# Refining a minibinder against a halobacterial ArsR family regulator

The target is an ArsR family transcriptional regulator from Halobacteria, and the binder is a helical miniprotein of 72 residues.

Target sequence: MSSDPTEEYNDVNEAAVADWKGETTTRERIKAIITRTTEPTPASEIAEKARASKPVVRDELNELTELGLVEKIDGGQGALYKRNDQMYIYQQVLKLHDEYSEDELIETLQELKQTVQDIRTKYGVESPAELAQQLDPDDQDGWDDHTMWQTAQKNLYLAKAAISFYDARKVVA

Starting binder sequence: RESLAILEATKGRLSDLELYRRIKAVIREMAEEGATRREVSTVRNIIRRRPGFGSPTVNYLLYRLDRASFFQ

The two are predicted to dock like this:
Amino acid sequence: MSSDPTEEYNDVNEAAVADWKGETTTRERIKAIITRTTEPTPASEIAEKARASKPVVRDELNELTELGLVEKIDGGQGALYKRNDQMYIYQQVLKLHDEYSEDELIETLQELKQTVQDIRTKYGVESPAELAQQLDPDDQDGWDDHTMWQTAQKNLYLAKAAISFYDARKVVA
Amino acid sequence: RESLAILEATKGRLSDLELYRRIKAVIREMAEEGATRREVSTVRNIIRRRPGFGSPTVNYLLYRLDRASFFQ
Repeated sequence: MSSDPTEEYNDVNEAAVADWKGETTTRERIKAIITRTTEPTPASEIAEKARASKPVVRDELNELTELGLVEKIDGGQGALYKRNDQMYIYQQVLKLHDEYSEDELIETLQELKQTVQDIRTKYGVESPAELAQQLDPDDQDGWDDHTMWQTAQKNLYLAKAAISFYDARKVVA
Repeated sequence: RESLAILEATKGRLSDLELYRRIKAVIREMAEEGATRREVSTVRNIIRRRPGFGSPTVNYLLYRLDRASFFQ
């Protein structure tokens, strides 16, 4: 008699794999991994992360390359893949434009600027690179702030672009 | 949020599997009710800092968290 699926796992990592597979198609997992793949990466590594067979992953990656969402790079020892950063940025800007009003984006932009300034003031540095140079490897809170700074900076640029899209619509449309 | 505050206070006493289930519940609440960027960052840090969370656990929970948030 089998137990409840959640009760069958003593290892959190086995439970997470099972939940992910149960909630997603193989294609969805491949897409999730490749959208976070910013450096050229072999299909075998992407397959391992997506918990999918290498042939299925190659087929999906080649389809996404044809659509312009993935960049395929000849690495000499086989094809490497990464997300197409330009298309990723366009998709993120459109997502923000669709989900937020212009006023909401302006408010968010101000909050993001404040987040960056707060971290800058807390550590007395001007950039994430400067912060990384002074942080103790064991300072978890410092590295969390470094990550938060990098993330806020990315979101700040995306918000600016989405606001600019609203401005363009006012004069073009 | 109350659930996230409880999670922060109790995470050191929870097993990896118990923490995993609690994080999923918190993410679900965040998707339904909204979350501040600080709350999202706090959850992300808990996920990344847990020694018993291997690559598949981190990847799956971050996948769930990213779907619950409109900003990175």

The site has three parts. Binder helices 2 and 4 lie against the target helix carrying V12, N13, A16, D19 and E23. Binder helix 3 faces an acidic surface around target E111 and D144. The binder's C-terminal tail reaches a patch formed by target L96, Y100 and N155.

Every structure and binding outcome described here is computed, not measured. Each round makes one or more replacements in the best design so far, called the reference, and is judged against it.

## 1. F71M

F71M, in the binder's tail, is predicted to improve binding greatly. The phenylalanine rests against target L96, Y100, T108 and N155, and methionine keeps all of these except T108. Its flexible chain may fit this patch more easily than a rigid ring does. Distant contacts also change: binder R37 reaches target M148, while binder R49 loses its salt bridge to target D144. The variant becomes the reference.

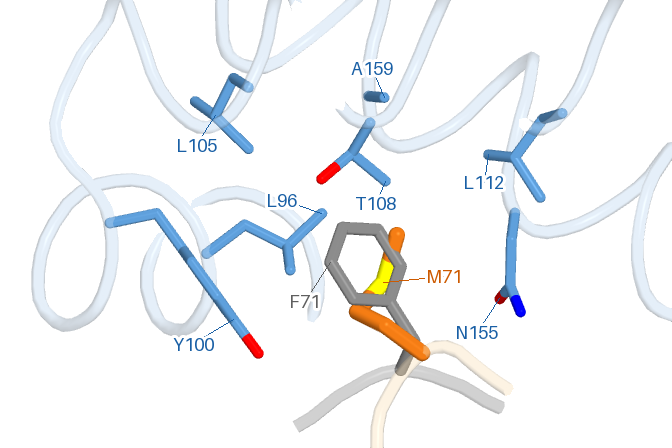
F71M among target L96, Y100, T108 and N155, with the old side chain gray, the new one orange and target residues blue. Dashes in these pictures mark polar contacts in a single prediction; a bond that most other predictions lack is treated as absent in the text.

## 2. R37K+N45E

The helix 3 pair R37K+N45E comes out far behind in the prediction. R37 forms a salt bridge with target E111 and leans on L112 and M148, whereas the shorter lysine only grazes the surface. N45 hydrogen-bonds to target D144, T147 and the W143 backbone. Glutamate gives up those bonds and sets a negative charge beside D144. Either replacement could account for the loss.

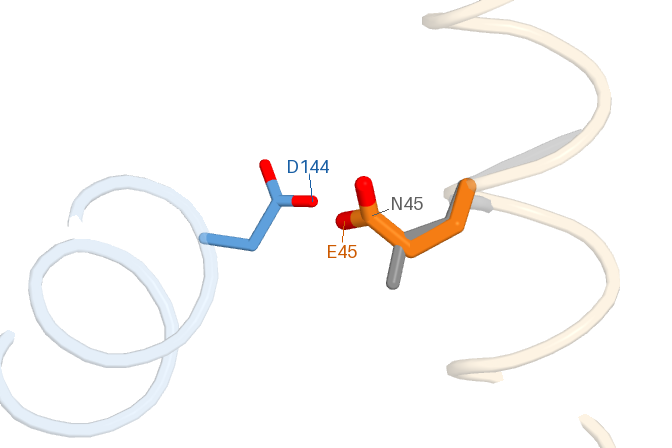
N45E beside target D144, with the old binder laid onto the new pose.

## 3. Y60H

With Y60H in helix 4, the design is expected to be a weaker binder. Tyrosine stretches across target A16, D19, W20 and E23, and hydrogen-bonds to E23. Histidine covers only D19 and W20, which suggests that reach matters here. Binder R64 picks up a salt bridge to target E23, apparently without making up the difference.

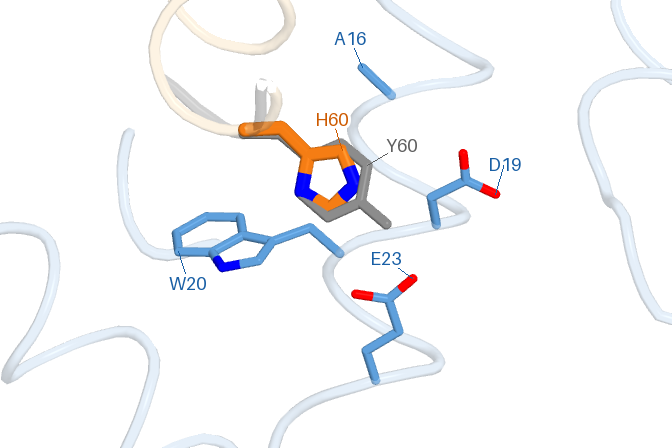
Y60H with target A16, D19, W20 and E23.

## 4. F53V+T57M

Together, F53V+T57M are predicted to be deleterious. In the loop before helix 4, F53 covers target V12, but the smaller valine finds no lasting partner. On helix 4, T57 hydrogen-bonds to target N13 and sits against A16. Methionine turns to V12 and bonds to N13 through its backbone, leaving A16. The two effects cannot be separated.

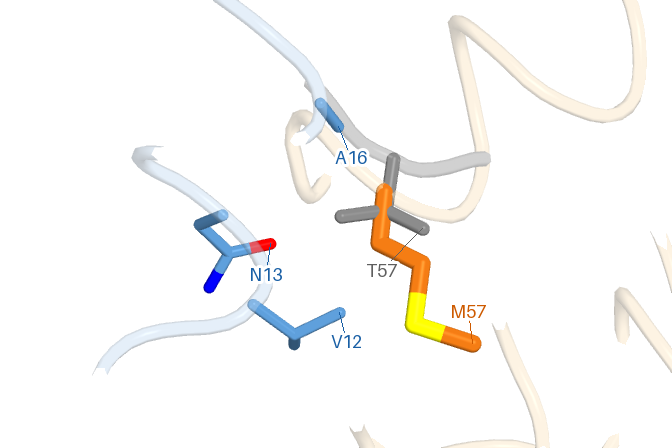
T57M with target V12, N13 and A16.

## 5. Y20N+Y63E

Y20N+Y63E is predicted to impair binding severely. In the reference, Y20 on helix 2 lies over target T6, V12 and A16 and hydrogen-bonds to D19, while Y63 on helix 4 has no consistent contact. The variant cannot be placed reliably on the target, so its contacts are unknown. Losing the Y20 ring and adding negative charge near an acidic target are both plausible causes.

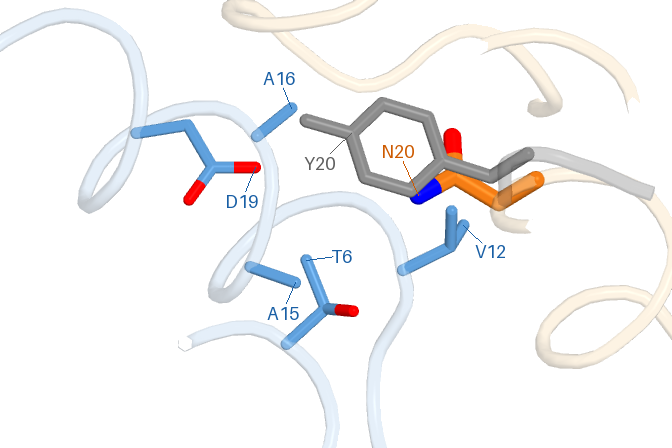
Y20N near target T6, V12, A16 and D19, with the variant laid onto the earlier design's pose.

## 6. S41A+F70P

S41A+F70P comes out ahead in the prediction. On helix 3, S41 hydrogen-bonds to the backbone of target D144 and M148. Alanine loses those bonds but nestles against D144, T147 and M148, and it generally favors a helix. In the tail, F70 contacts target K95, L96 and Y100, whereas proline merely brushes Y100. A snugger helix or a stiffer tail might explain the gain, but neither replacement is tested alone. Both pass into the new reference.

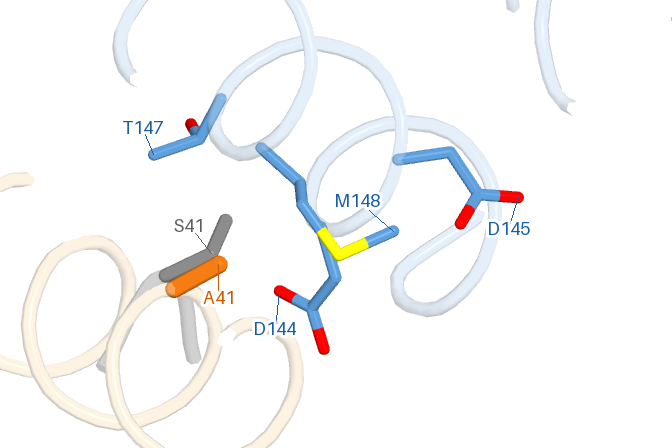
S41A with target D144, D145, T147 and M148.

## 7. R38Y

The helix 3 replacement R38Y is predicted to be strongly deleterious. Arginine forms salt bridges with target D141 and D145 and hydrogen-bonds to the D141 backbone. Tyrosine offers only contact with target M148, and binder R37 and A41 both lose touch with that methionine. This acidic spot seems to call for a positive charge.

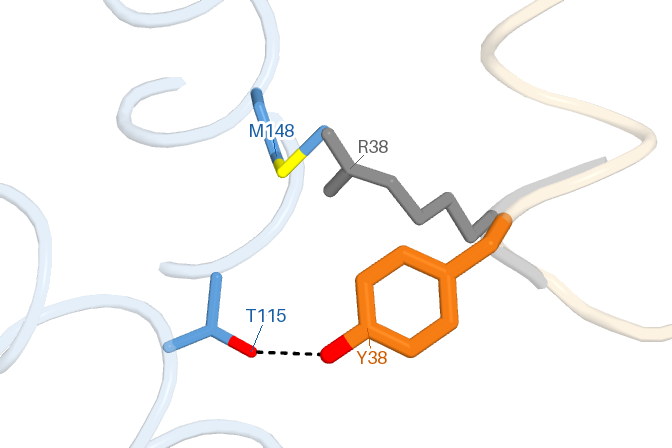
R38Y near target T115 and M148, with the old binder laid onto the new pose.

## 8. R49I

R49I, further along helix 3, yields what is expected to be a weaker binder. Arginine hydrogen-bonds to the backbone of P137 in a target loop. Isoleucine, shorter and nonpolar, holds no stable contact, so a long hydrogen-bond donor probably suits the position. The hydrogen bonds from binder R38 to target D141 and from binder M71 to target N155 also disappear.

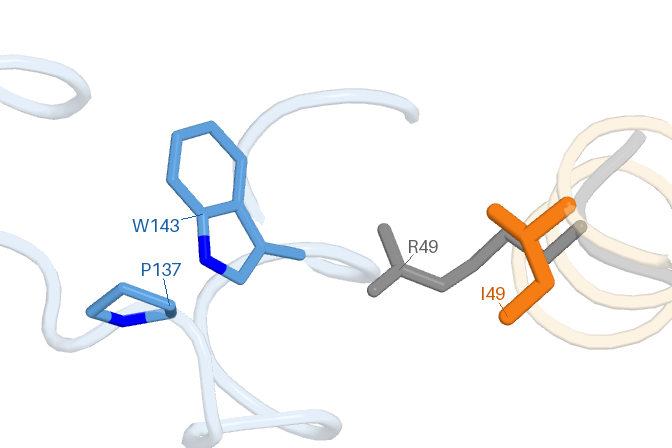
R49I with target P137 and W143.

## 9. R38K+Q72N

R38K+Q72N is predicted to be neutral. Lysine keeps the salt bridges to target D141 and D145 and lies along D144, D145 and M148, although it loses the backbone bond and approaches the like charge of target K122. At the binder's C-terminus, either amide only skims target T151 and N155. Preserving the charge at position 38 may be what holds the result level. The reference is unchanged.

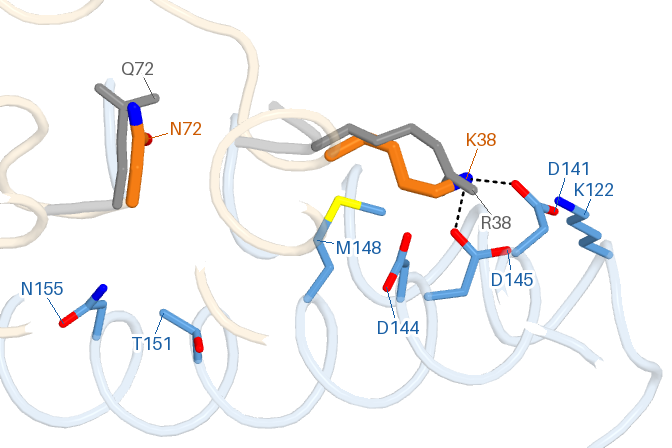
R38K+Q72N with target K122, D141, D145, M148, T151 and N155.

## 10. Q72N

On its own, Q72N comes out about level in the prediction. Asparagine, like glutamine, makes only glancing contact with target T151 and N155, so there is little to gain or lose. Read with round 9, this suggests that R38K is also roughly neutral. The reference keeps Q72.

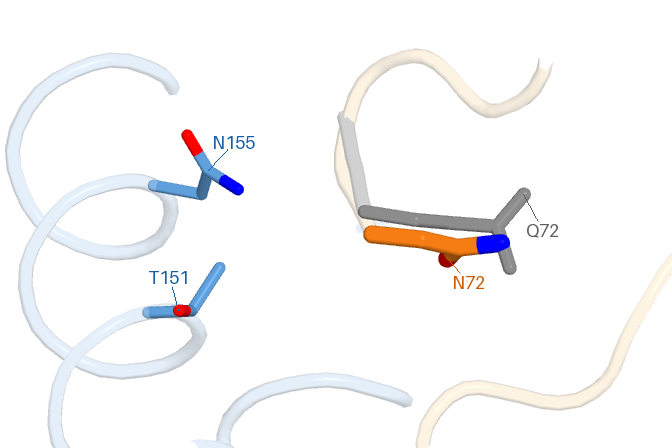
Q72N beside target T151 and N155.

## 11. N45R

N45R is predicted to impair binding. Arginine gains a salt bridge with target D144 and a hydrogen bond to Q140, but gives up asparagine's bonds to T147 and the W143 backbone. Binder A41 also parts from target M148. A compact amide with several partners appears to fit this part of helix 3 better than a longer side chain, even one of complementary charge.

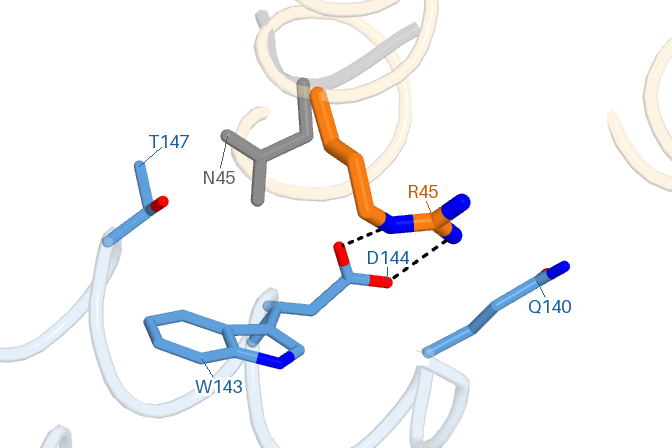
N45R with target Q140, W143, D144 and T147.

## 12. L17W

On helix 2, L17W comes out behind in the prediction. Leucine sits against target V12, while tryptophan settles on A15 instead, and binder R44 loses contact with target T147. The bulky ring may be unable to join the cluster of binder side chains around V12.

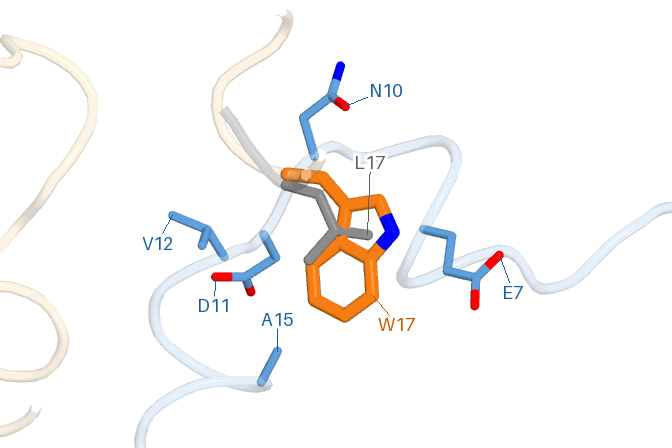
L17W with target E7, N10, D11, V12 and A15.

## 13. L17I+Y20W

The design carrying L17I+Y20W is expected to be a much weaker binder. Isoleucine retains the contact with target V12. Tryptophan spreads over target V12, A15, A16 and D19 but lacks tyrosine's hydrogen bond to D19. That bond may matter, as may the cost of a β-branched residue in helix 2, though such modest contact changes do not fully explain so large a drop.

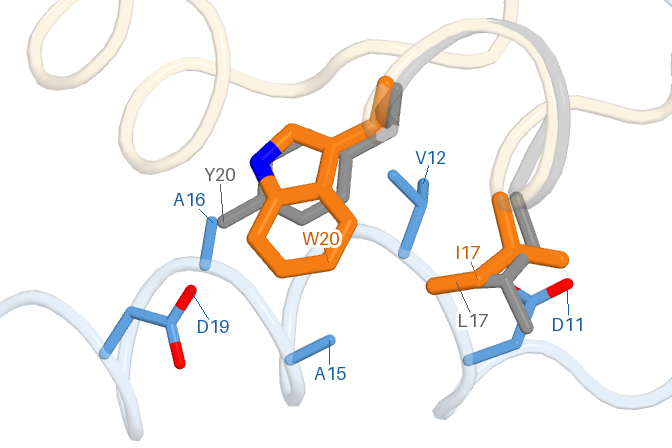
L17I+Y20W with target V12, A15, A16 and D19.

## 14. D16Y+T57M

D16Y+T57M is predicted to be highly deleterious. On helix 2, D16 touches target V12, whereas tyrosine moves to E8 and Y9. M57 lies against target V12, N13 and A16 without threonine's hydrogen bond to N13, and binder F53 loses its hold on V12. Methionine may crowd this region, but it appears only in pairs, so its share is uncertain.

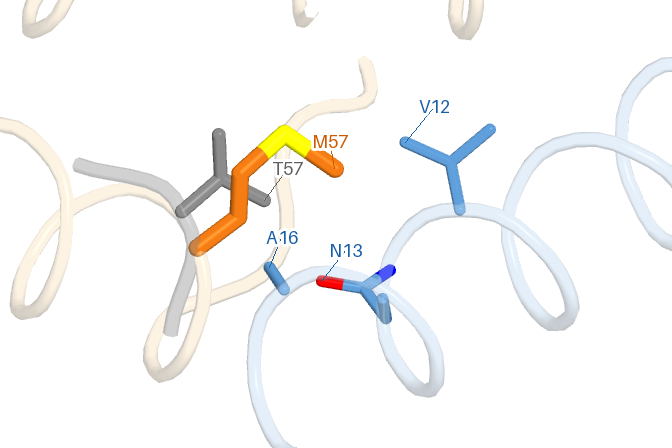
T57M beside target V12, N13 and A16.

## 15. R48L+R49V

The neighboring replacements R48L+R49V fall far behind in the prediction. Position 48 hardly reaches target T147 with either residue. V49 exchanges the hydrogen bond to target P137 for contact with D144. The whole binder shifts, and its R37 leaves target L112 and M148. Stripping positive charge from helix 3 plausibly loosens its seat on the acidic surface.

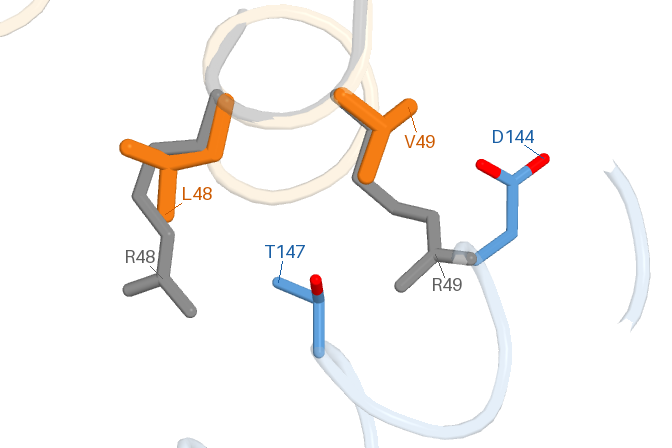
R48L+R49V near target D144 and T147, with the old binder laid onto the new pose.

## 16. L17R+Y60N

Binding is predicted to be impaired by L17R+Y60N. R17 leaves target V12 and hydrogen-bonds to the backbone of E7 and Y9. N60 scarcely reaches target A16, D19 and W20, and loses the bond to E23. The result agrees with rounds 3 and 12, where shortening position 60 or drawing position 17 away from V12 each accompanies a setback.

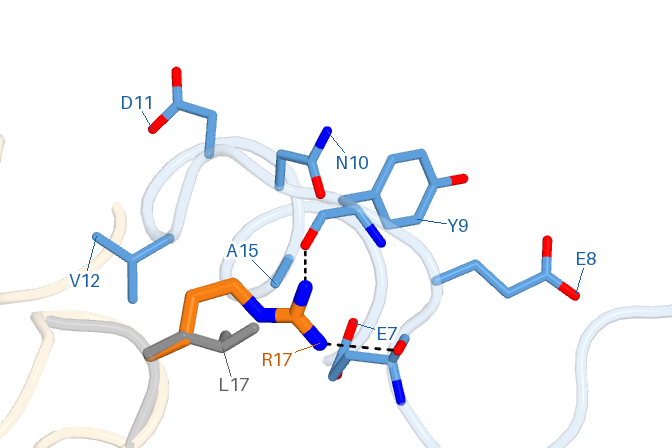
L17R with target E7, Y9, N10 and V12.

## 17. R38Y+R49P

R38Y+R49P is expected to give a far weaker binder. Y38 loses the salt bridges to target D141 and D145 and only just meets M148. P49 loses the bond to target P137, and proline may also distort helix 3. Since R38Y alone is very costly in round 7, the proline's contribution is unclear.

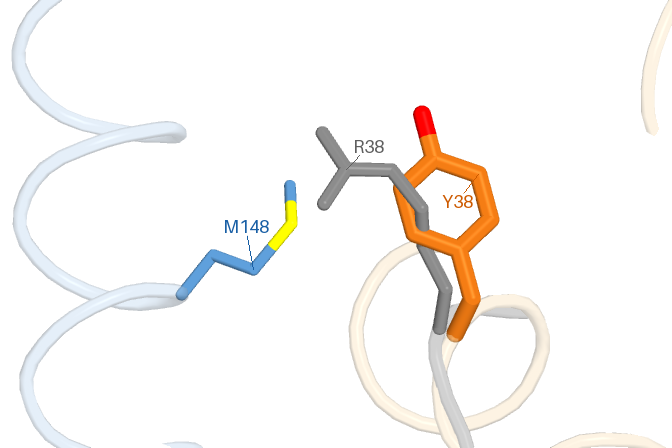
R38Y beside target M148, with the old binder laid onto the new pose.

## 18. R38M+G54N

R38M+G54N is predicted to impair binding sharply. Methionine rests on target M148 but cannot form salt bridges with D141 or D145, and binder T42 loses its hydrogen bond to target D144. In the loop, N54 keeps glycine's backbone bond to target N13 and adds packing there. The lost charge is the likelier cause, given the other variants at position 38, although G54N may contribute.

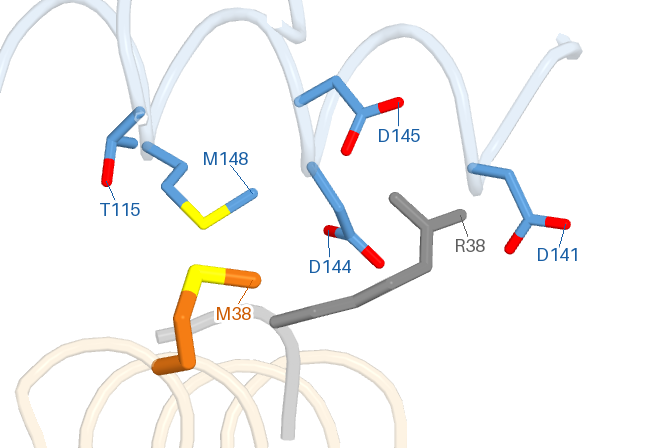
R38M with target D141, D144, D145 and M148.

## The resulting design and what the target favors

The best design is the round 6 reference, F71M+S41A+F70P. It comes out far ahead of the start in the prediction, with a confidently modelled interface.

Final binder sequence: RESLAILEATKGRLSDLELYRRIKAVIREMAEEGATRREVATVRNIIRRRPGFGSPTVNYLLYRLDRASPMQ

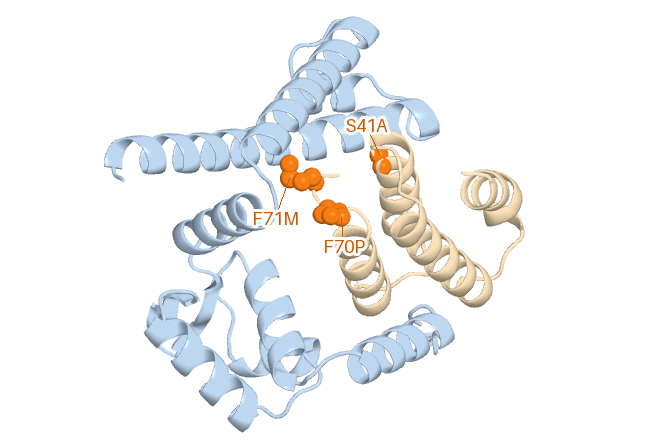
The final complex, with the target pale blue, the binder pale orange and the replaced side chains A41, P70 and M71 as orange spheres.

On helix 3, the predictions favor positive charge aimed at the target's acids: R37 toward E111, and arginine or lysine at 38 toward D141 and D145. They also favor the compact amide of binder N45 by target D144 and T147, and the long reach of binder R49 to the target's P137 backbone. Uncharged residues at 38, nonpolar ones at 49 and longer charged ones at 45 all occur in designs that fall behind.

Along the target helix from V12 to E23, the predictions favor the starting residues: binder tyrosines 20 and 60, which combine packing with hydrogen bonds to target D19 and E23, binder L17 and F53 around target V12, and a small polar T57 at target N13. Designs that enlarge or shrink these side chains fare worse, though much of that evidence comes from paired replacements.

In the tail, flexible, nonpolar methionine at 71 against target L96 and Y100 gives the clearest predicted gain. Alanine at 41 and proline at 70 are favored as a pair, while position 72 accepts either glutamine or asparagine.